The target is RNA 2',3'-cyclic phosphodiesterase from Candidatus Dojkabacteria.

Target sequence: MITATTLHRAFIAILPDDKTRAFLRDSIRVFNKEARNFRFVNVDQLHITLEFLGDSVSSESITAITQELSSHKGNFPKPSIGLTELRLGFPGQTMPNVLFWNLSGGQKLKDLTRYIHEEIVDLQLTDVKRHKDHAKLIHHITIGRAKRSISRAHARSVKEIIKGHSFGELPVFTPEVFSIIASELTPKGPVYKTLEEITL

Starting binder: MSFDDDDFDYTFEEIVEIIKTLYRYGDPDDGYYYLLRAVSKLSEEDFEKLLEKMKDYLSEETIKFLRELLRRRR

Co-folded model of the target and the binder:
Amino acid sequence: MITATTLHRAFIAILPDDKTRAFLRDSIRVFNKEARNFRFVNVDQLHITLEFLGDSVSSESITAITQELSSHKGNFPKPSIGLTELRLGFPGQTMPNVLFWNLSGGQKLKDLTRYIHEEIVDLQLTDVKRHKDHAKLIHHITIGRAKRSISRAHARSVKEIIKGHSFGELPVFTPEVFSIIASELTPKGPVYKTLEEITL
Amino acid sequence: MSFDDDDFDYTFEEIVEIIKTLYRYGDPDDGYYYLLRAVSKLSEEDFEKLLEKMKDYLSEETIKFLRELLRRRR
């Protein structure tokens, strides 16, 4: 059988469980009056990125990655992941443009991320484009992005909404899988397709 | 690709920082979305400078695609 070669924009991610997803949807609704200035993430697309594989990854490379990672099925670090802090903008950013939840996953989440990265690097796949800054990845869940620049006054207003809202008990979950996901960028935003799930 | 809802009011330095920050911290789909927006708005000279700054993050295929988009907007 001849397999058609397809090039994927692909990443590896953990998806929130149903309880955490529902919480995230509610947290987005806190900012309904900001919809003019933010494009909010579709609830079905909420995720925690562990590794970006590149924007032109072959099906053959996806298969190799899947086989390698699946060979460790059940033997990965299994983190407990909790939401911690809703923030506007990443550290050191002079023009904040992303509304996101920071996470606690401790050393196990860092170890899982590093282990996945190292296993993929060892495959020496030439079509996997490595981030030179992979070690600087921040585990987070983006819930919205700015449609336009945000003035200092407006950024303060958004931060006051965050500070003034009681989110209650923040969810914690322990993922059972991580996923290899293809991203197709369209005029309305990305469309995601799960290529593989791998048991932790 | 249509971006009618989104204003592009960033300086060159601001858009470079936004895109690199998103790729660095693990949000490359949003980074690429801003990159596509920049194709329609930056001068050819500034967009080529942006591509040079992004070479470590983008495939050659993607760079060729973005250059074609830039060429066709004229």
């Amino acid at each position: 059988m001849i397999t058609a070669t397809t090039l994927h924009r692909a990443f590896i991610a953990i998806l929130p469980d149903d309880k955490t997803r529902a919480f995230l949807r509610d947290s987005i609704r806190v900012f309904n009056k900001e919809a003019r200035n933010f494009r909010f993430v579709n609830v079905d697309q909420l995720h925690i990125t562990l590794e970006f594989l590149g924007d032109s990854v072959s099906s053959e490379s996806i298969t190799a990655i899947t086989q390698e990672l699946s060979s460790h099925k059940g033997n990965f670090p299994k983190p407990s992941i909790g939401l911690t802090e809703l923030r506007l903008g990443f550290p050191g950013q002079t023009m904040p443009n992303v509304l996101f939840w920071n996470l606690s996953g401790g050393q196990k989440l860092k170890d899982l991320t590093r282990y996945i990265h190292e296993e993929i690097v060892d495959l020496q796949l030439t079509d996997v484009k490595r981030h030179k800054d992979h070690a600087k990845l921040i585990h987070h869940i983006t819930i919205g992005r700015a449609k336009r620049s945000i003035s200092r006054a407006h950024a303060r207003s958004v931060k006051e909404i965050i500070k003034g809202h009681s989110f209650g008990e923040l969810p914690v979950f322990t993922p059972e899988v991580f996923s290899i996901i293809a991203s197709e960028l369209t005029p309305k935003g990305p469309v995601y397709k799960t290529l593989e799930e791998i048991t932790l | 690709m249509s971006f009618d809802d989104d204003d592009f009011d960033y300086t060159f330095e601001e858009i470079v920082e936004i895109i690199k920050t998103l790729y660095r911290y693990g949000d490359p789909d949003d980074g690429y979305y801003y990159l596509l927006r920049a194709v329609s708005k930056l001068s050819e000279e500034d967009f080529e400078k942006l591509l040079e700054k992004m070479k470590d993050y983008l495939s050659e295929e993607t760079i060729k695609f973005l250059r074609e988009l830039l060429r066709r907007r004229r």

No experimental measurements went into this work: the structures and binding effects are all computational predictions.

The first variant was E17Q, in the binder's first helix, where E17 hydrogen-bonded to the target's T94. It seemed to leave predicted affinity where it was. Glutamine made no steady contact, suggesting that the bond counted for little in the starting design.

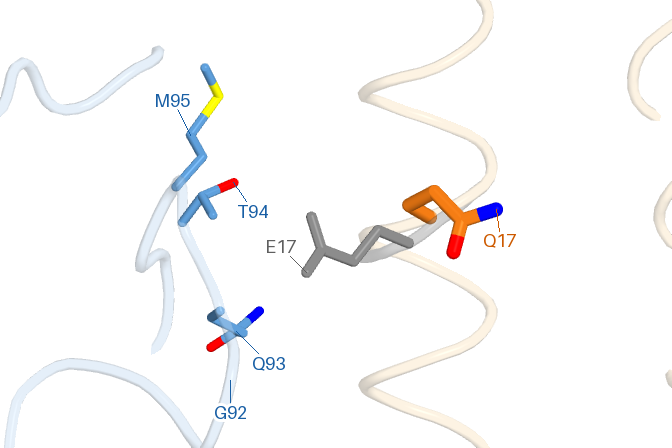
E17Q near target Q93, T94 and M95, with the old side chain gray, the new one orange and target residues blue. In every panel, a dashed line is a polar contact in that particular model; only those that persist from model to model count as bonds in the text.

E17L put a hydrophobic residue in place of that same partner of target T94. The modelled interface was about as good as the starting one. Leucine found no lasting contact either, and neither substitution was kept.

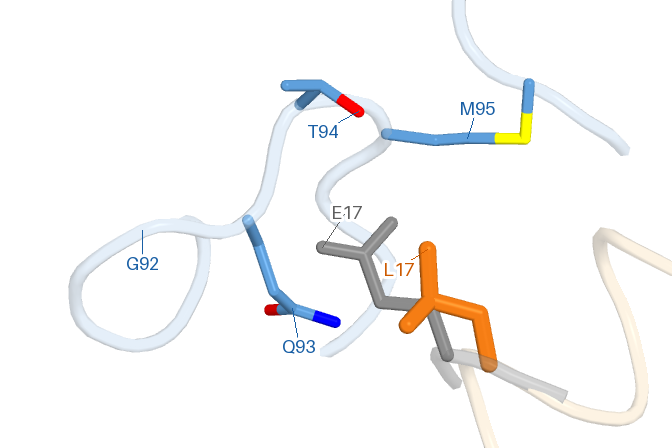
E17L beside target residues G92 to M95.

Y10T/E14L changed two binder residues resting on the target's M95. Loop residue Y10 also touched target S149 and hydrogen-bonded to the backbone there and at R148. The pair yielded a looser predicted binder. L14 lay against target T94 and M95, but T10 lost contact, as expected if threonine was too short to span the gap the tyrosine had filled.

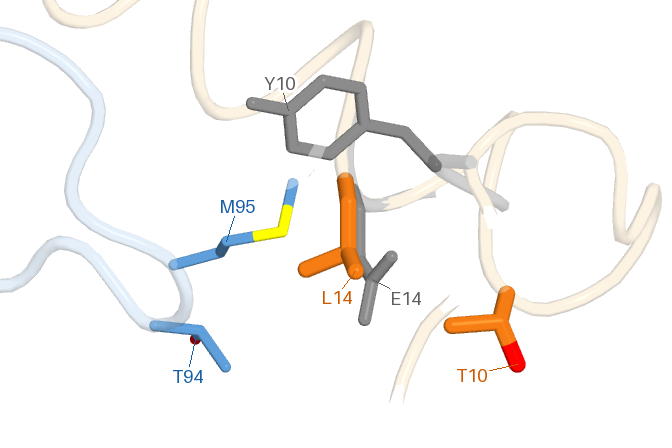
Y10T/E14L with target T94 and M95, the old binder laid onto the new pose.

M1W/D5E altered the binder's N-terminal loop, where M1 had no stable contact and D5 made a backbone hydrogen bond to the target's R148. The computed hold on the target stayed about as it was. W1 reached target R39, G189 and P190, and E5 added a salt bridge to K147, but binder Y10 and Y23 lost contacts, which may have offset the gains.

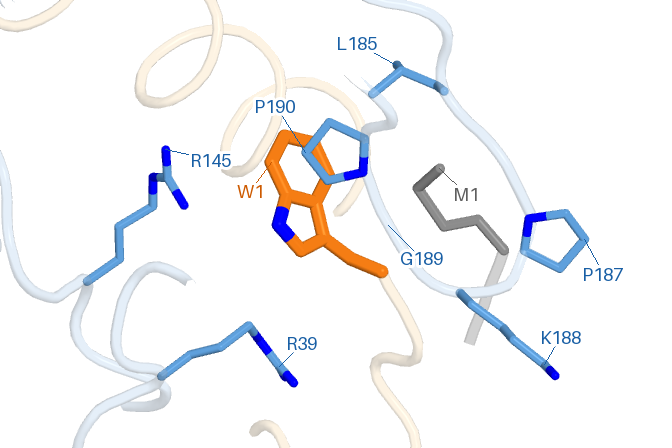
M1W with target R39, G189, P190 and nearby residues, the old binder laid onto the new pose.

Next came T21A/D27E. The binder's T21 sat against target F90 and Q93, while D27, in the loop after the first helix, only grazed target H140. Predicted binding improved, and this became the best design so far. A21 kept the Q93 contact. E27 packed against target F90 and H140, hydrogen-bonded to H140 and T142, and formed a salt bridge with R145. Glutamate's extra methylene plausibly brought the charge within reach of these polar partners, though neither substitution was tested alone.

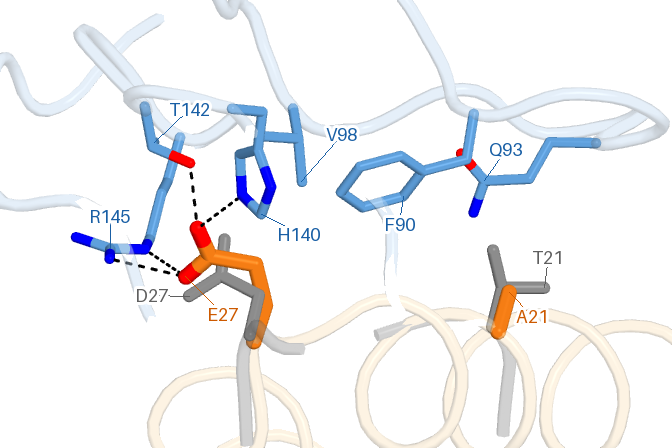
T21A/D27E among target F90, Q93, H140, T142 and R145.

Y32E replaced a tyrosine in the binder's second helix that leaned on the target's L185. This variant was predicted to bind worse. E32 gained a salt bridge to target R9, but it also sat near the negative D55, and binder D29 and Y33 came away from L185. The new charge pair apparently could not make up for repulsion and poorer packing.

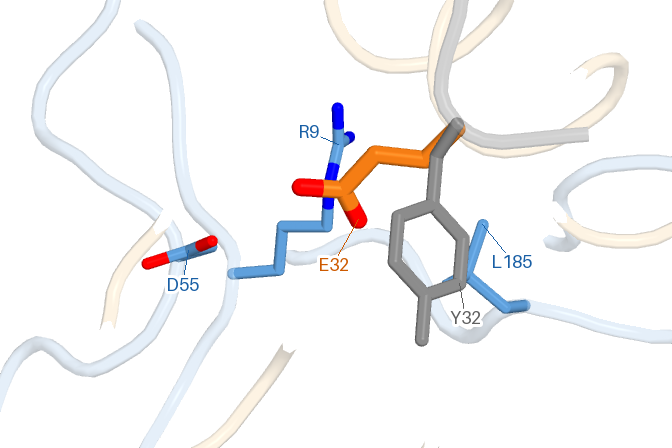
Y32E with target R9, D55 and L185.

Further along that helix, R37W changed a residue that just brushed the target's K147. It appeared to lower predicted affinity. Tryptophan made no steady contact, the binder shifted, and the salt bridges from its D7 and E27 to target R148 and R145 disappeared. The harm was probably indirect.

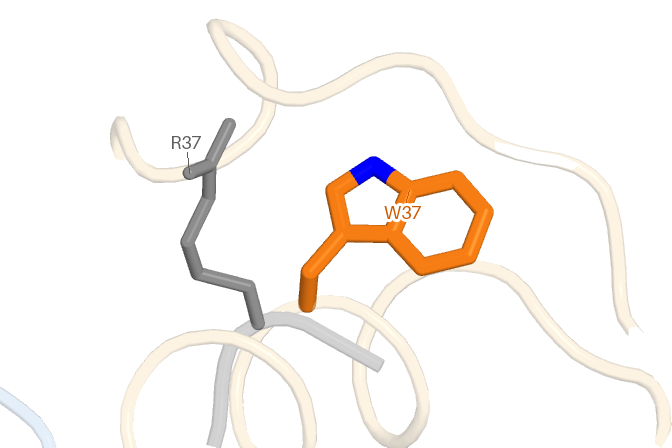
R37W, with the old binder laid onto the new pose and no target residue close enough to draw.

E61I, in the binder's fourth helix, replaced a glutamate in faint contact with the target's S56. The modelled interface was better, making this the best design so far, with T21A/D27E/E61I carried forward. I61 only skimmed target L7 and S56, while binder T62 gained packing against D55. Removing a negative charge near that aspartate may have helped, but the contacts did not clearly explain the gain.

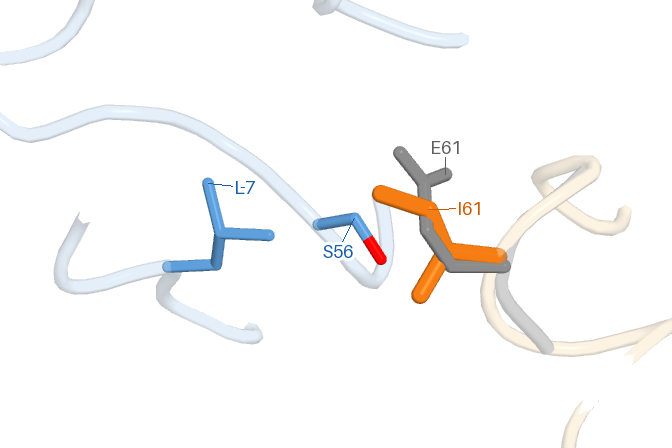
E61I near target L7 and S56.

M1W/P28D followed. The binder's M1 now touched target R39 and K188, and P28, at the start of the second helix, packed against target F52 while its backbone hydrogen-bonded to R9. The pair yielded a far looser predicted binder. W1 lay along target K188 to P190, but D28 hardly reached R9 or F52. Since M1W had appeared in a neutral variant earlier, a charged side chain beside the phenylalanine was the likelier culprit.

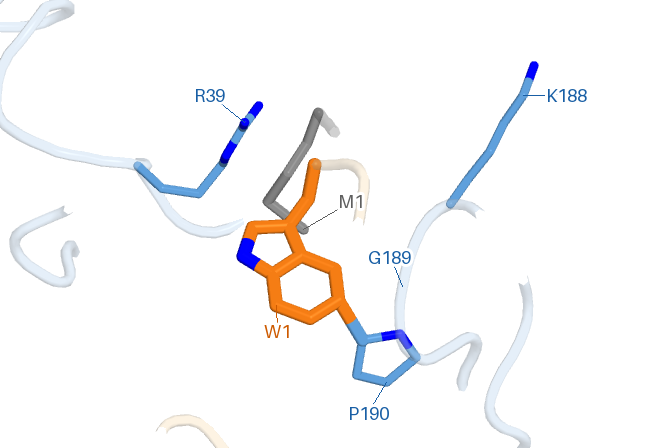
M1W with target R39, K188, G189 and P190.

Y33W/D56E changed binder Y33, which rested on the target's L185, and third-helix D56, at the fringe of target K129, R130 and K132. The predicted hold loosened. W33 spread across target L185, T186, P187 and G189, while E56 remained peripheral. The contacts offered no clear reason, and a broader footprint was evidently no guarantee of a better fit.

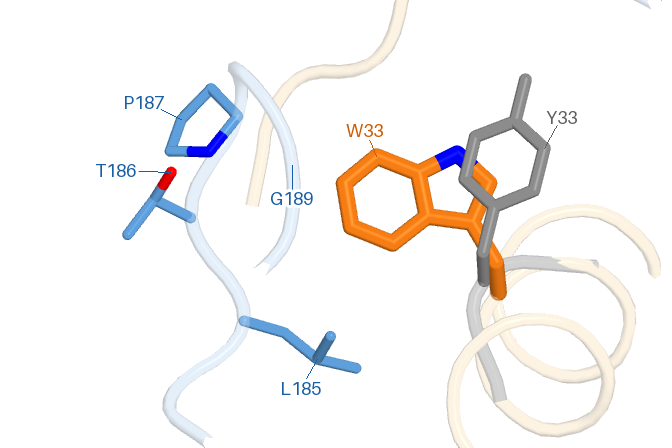
Y33W against target L185, T186, P187 and G189.

E17L returned as part of E17L/L58W. By now the binder's E17 packed against target Q93 and T94 and hydrogen-bonded to T94 and M95, and loop residue L58 made a backbone hydrogen bond to target K129. Predicted binding deteriorated. L17 lost its contacts, and W58 merely grazed target D55. E17 may have mattered more here than in the starting design, or the bulky tryptophan may have been responsible.

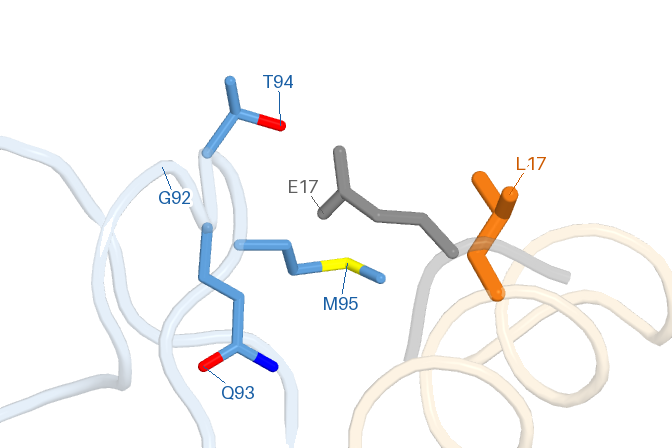
E17L alongside target G92, Q93, T94 and M95.

Y25M changed the end of the binder's first helix, where Y25 nestled among target F90, P91, K136 and I138 and shared a backbone hydrogen bond with I138. Here the prediction was for much worse binding. Methionine kept the packing against F90 and I138 but lost the rest, so hydrophobic contact with those two was apparently not enough.

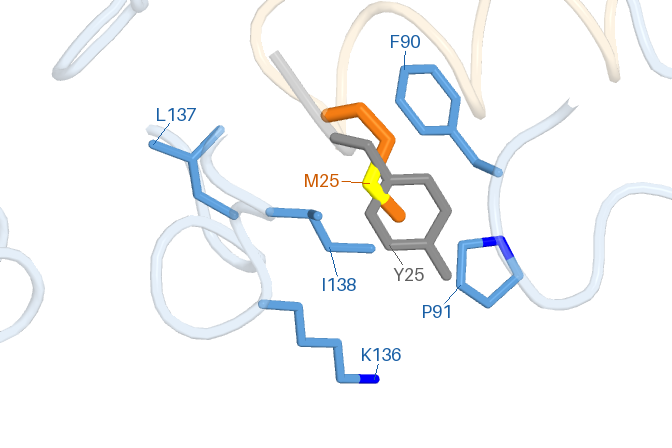
Y25M among target F90, P91, K136 and I138.

Next door, R24K replaced a binder arginine that touched target D133 and K136, forming a salt bridge with the former while close to the positive charge of the latter. This seemed to leave predicted affinity far lower. Lysine touched only K136, and binder Y25 and E27 lost contacts too. Keeping the positive charge without reaching D133 may have been a poor trade.

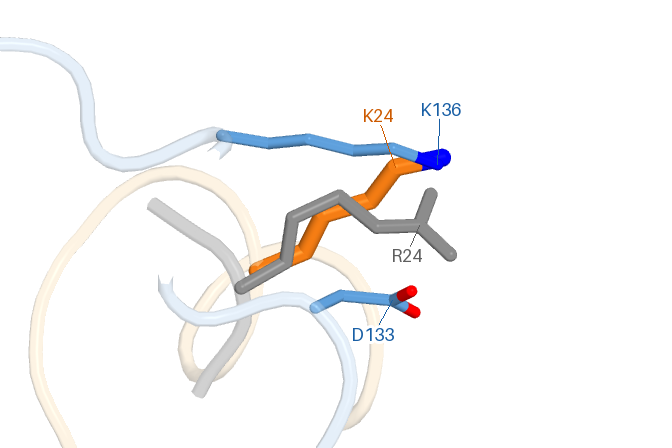
R24K with target D133 and K136.

Y32Q/I61L changed binder Y32, now against target R9 and L185, and I61, at the edge of target L7 and S56. The modelled interface was far worse. Q32 touched both old partners and hydrogen-bonded to R9, and L61 stayed marginal. Losing the aromatic ring was a plausible cause, as with Y32E, but I61L could have contributed.

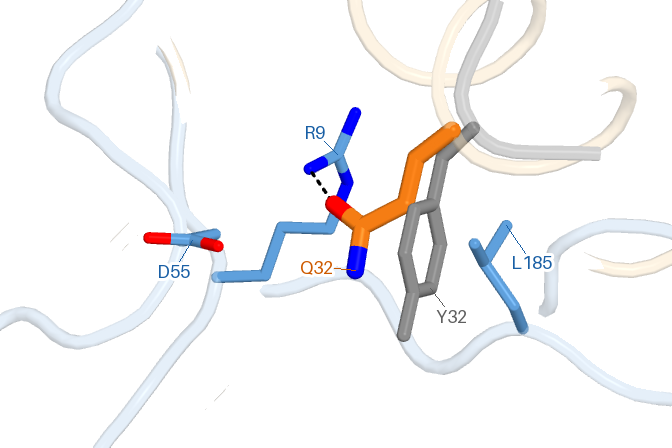
Y32Q with target R9, D55 and L185.

Y25K revisited the binder tyrosine set among target F90, P91, K136 and I138. It yielded a binder predicted to be about equivalent to the best design so far, and was not kept. Lysine packed against F90 and I138 and hydrogen-bonded to the backbone of K136. A ring was therefore not essential here. Tyrosine and lysine both combine a nonpolar body with a polar tip, which may be what methionine lacked.

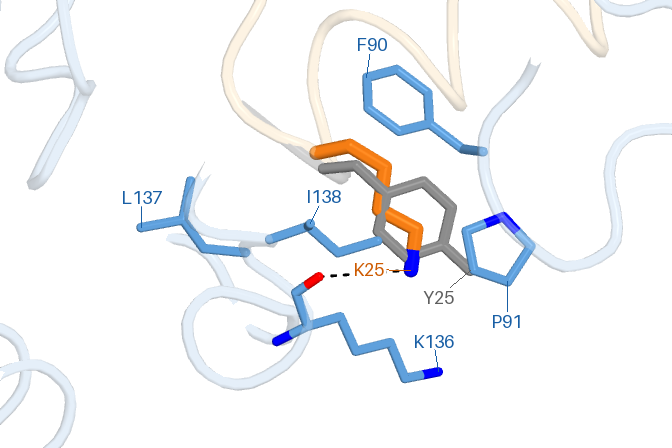
Y25K among target F90, P91, K136 and I138.

In D7L/P28N, the binder's D7 had a salt bridge to target R148 and a backbone hydrogen bond to K147, while P28 contacted target R9 and F52. The predicted hold became much looser. N28 preserved proline's contacts, but L7 barely reached K147. That pointed to the loss of an acidic anchor on a basic loop, although asparagine could not be cleared.

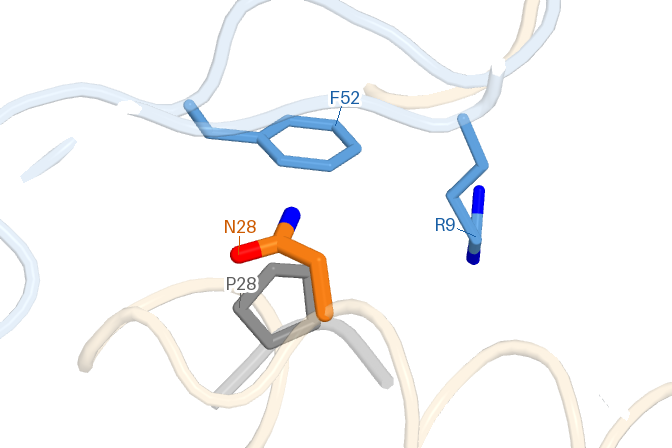
P28N with target R9 and F52.

Y32R put a positive charge where the binder's tyrosine lay against target R9 and L185. Predicted binding deteriorated sharply. R32 left L185 and sat close to R9, so repulsion between the arginines probably compounded the lost packing.

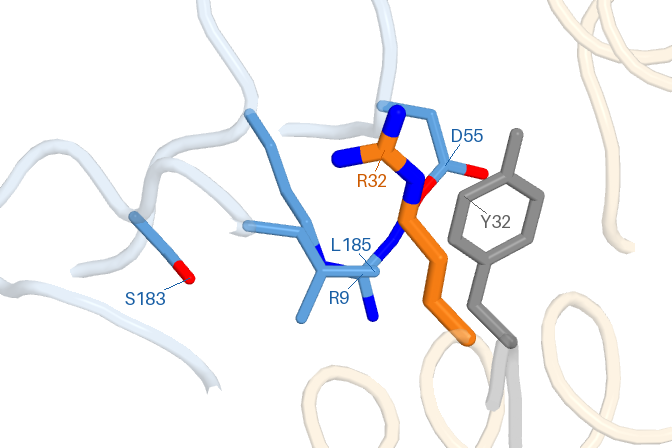
Y32R with target R9, D55, S183 and L185.

R24I/P28A replaced the binder arginine between target D133 and K136, and the proline against target R9 and F52. This variant was predicted to bind better and became the best design so far. I24 touched both D133 and K136, giving up the salt bridge but also the like-charge clash. A28 kept proline's contacts with a small nonpolar side chain, and binder G26 gained a backbone hydrogen bond to target T49. Relief of repulsion could explain the gain, though the two substitutions were not separated.

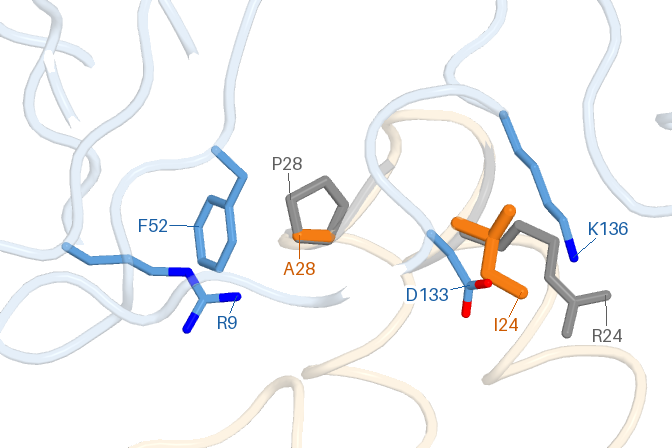
R24I/P28A with target R9, F52, D133 and K136.

That design, carrying T21A/R24I/D27E/P28A/E61I, was the best overall. It was predicted to bind far better than the start, with a confidently modelled interface.

Final binder: MSFDDDDFDYTFEEIVEIIKALYIYGEADDGYYYLLRAVSKLSEEDFEKLLEKMKDYLSEITIKFLRELLRRRR

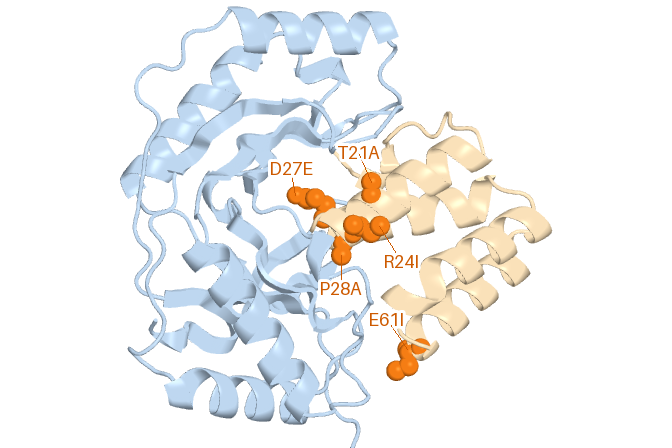
The final complex, with the target pale blue, the binder pale orange and side chains that differ from the start as orange spheres.

Against this target, the predictions favored a binder whose interface centered on positions 24 to 33. They favored glutamate at 27, long enough to reach target H140, T142 and R145, and a small nonpolar residue at 28 against F52. Position 25 suited tyrosine or lysine, able to pack against target F90 and I138 while offering a polar tip. Tyrosines at 32 and 33 covered target L185, and the best design had uncharged isoleucines at 24, beside target K136, and at 61, on the rim.

Around that center, the favored designs kept acidic residues facing the target's arginines: D6 with R39, D7 with R148 and D29 with R9. They also kept Y10 across target M95 and S149, and E17 beside T94, though the latter was replaceable at the start.

The predictions argued against lysine at 24, methionine at 25, either charge at 32 and tryptophan at 37. Less certainly, because they came in pairs, they disfavored polar side chains at 28, the loss of D7 or Y10, glutamine at 32 and tryptophan at 33 or 58. Extra contacts at a substituted position brought no predicted gain in several variants, often while contacts elsewhere slipped away.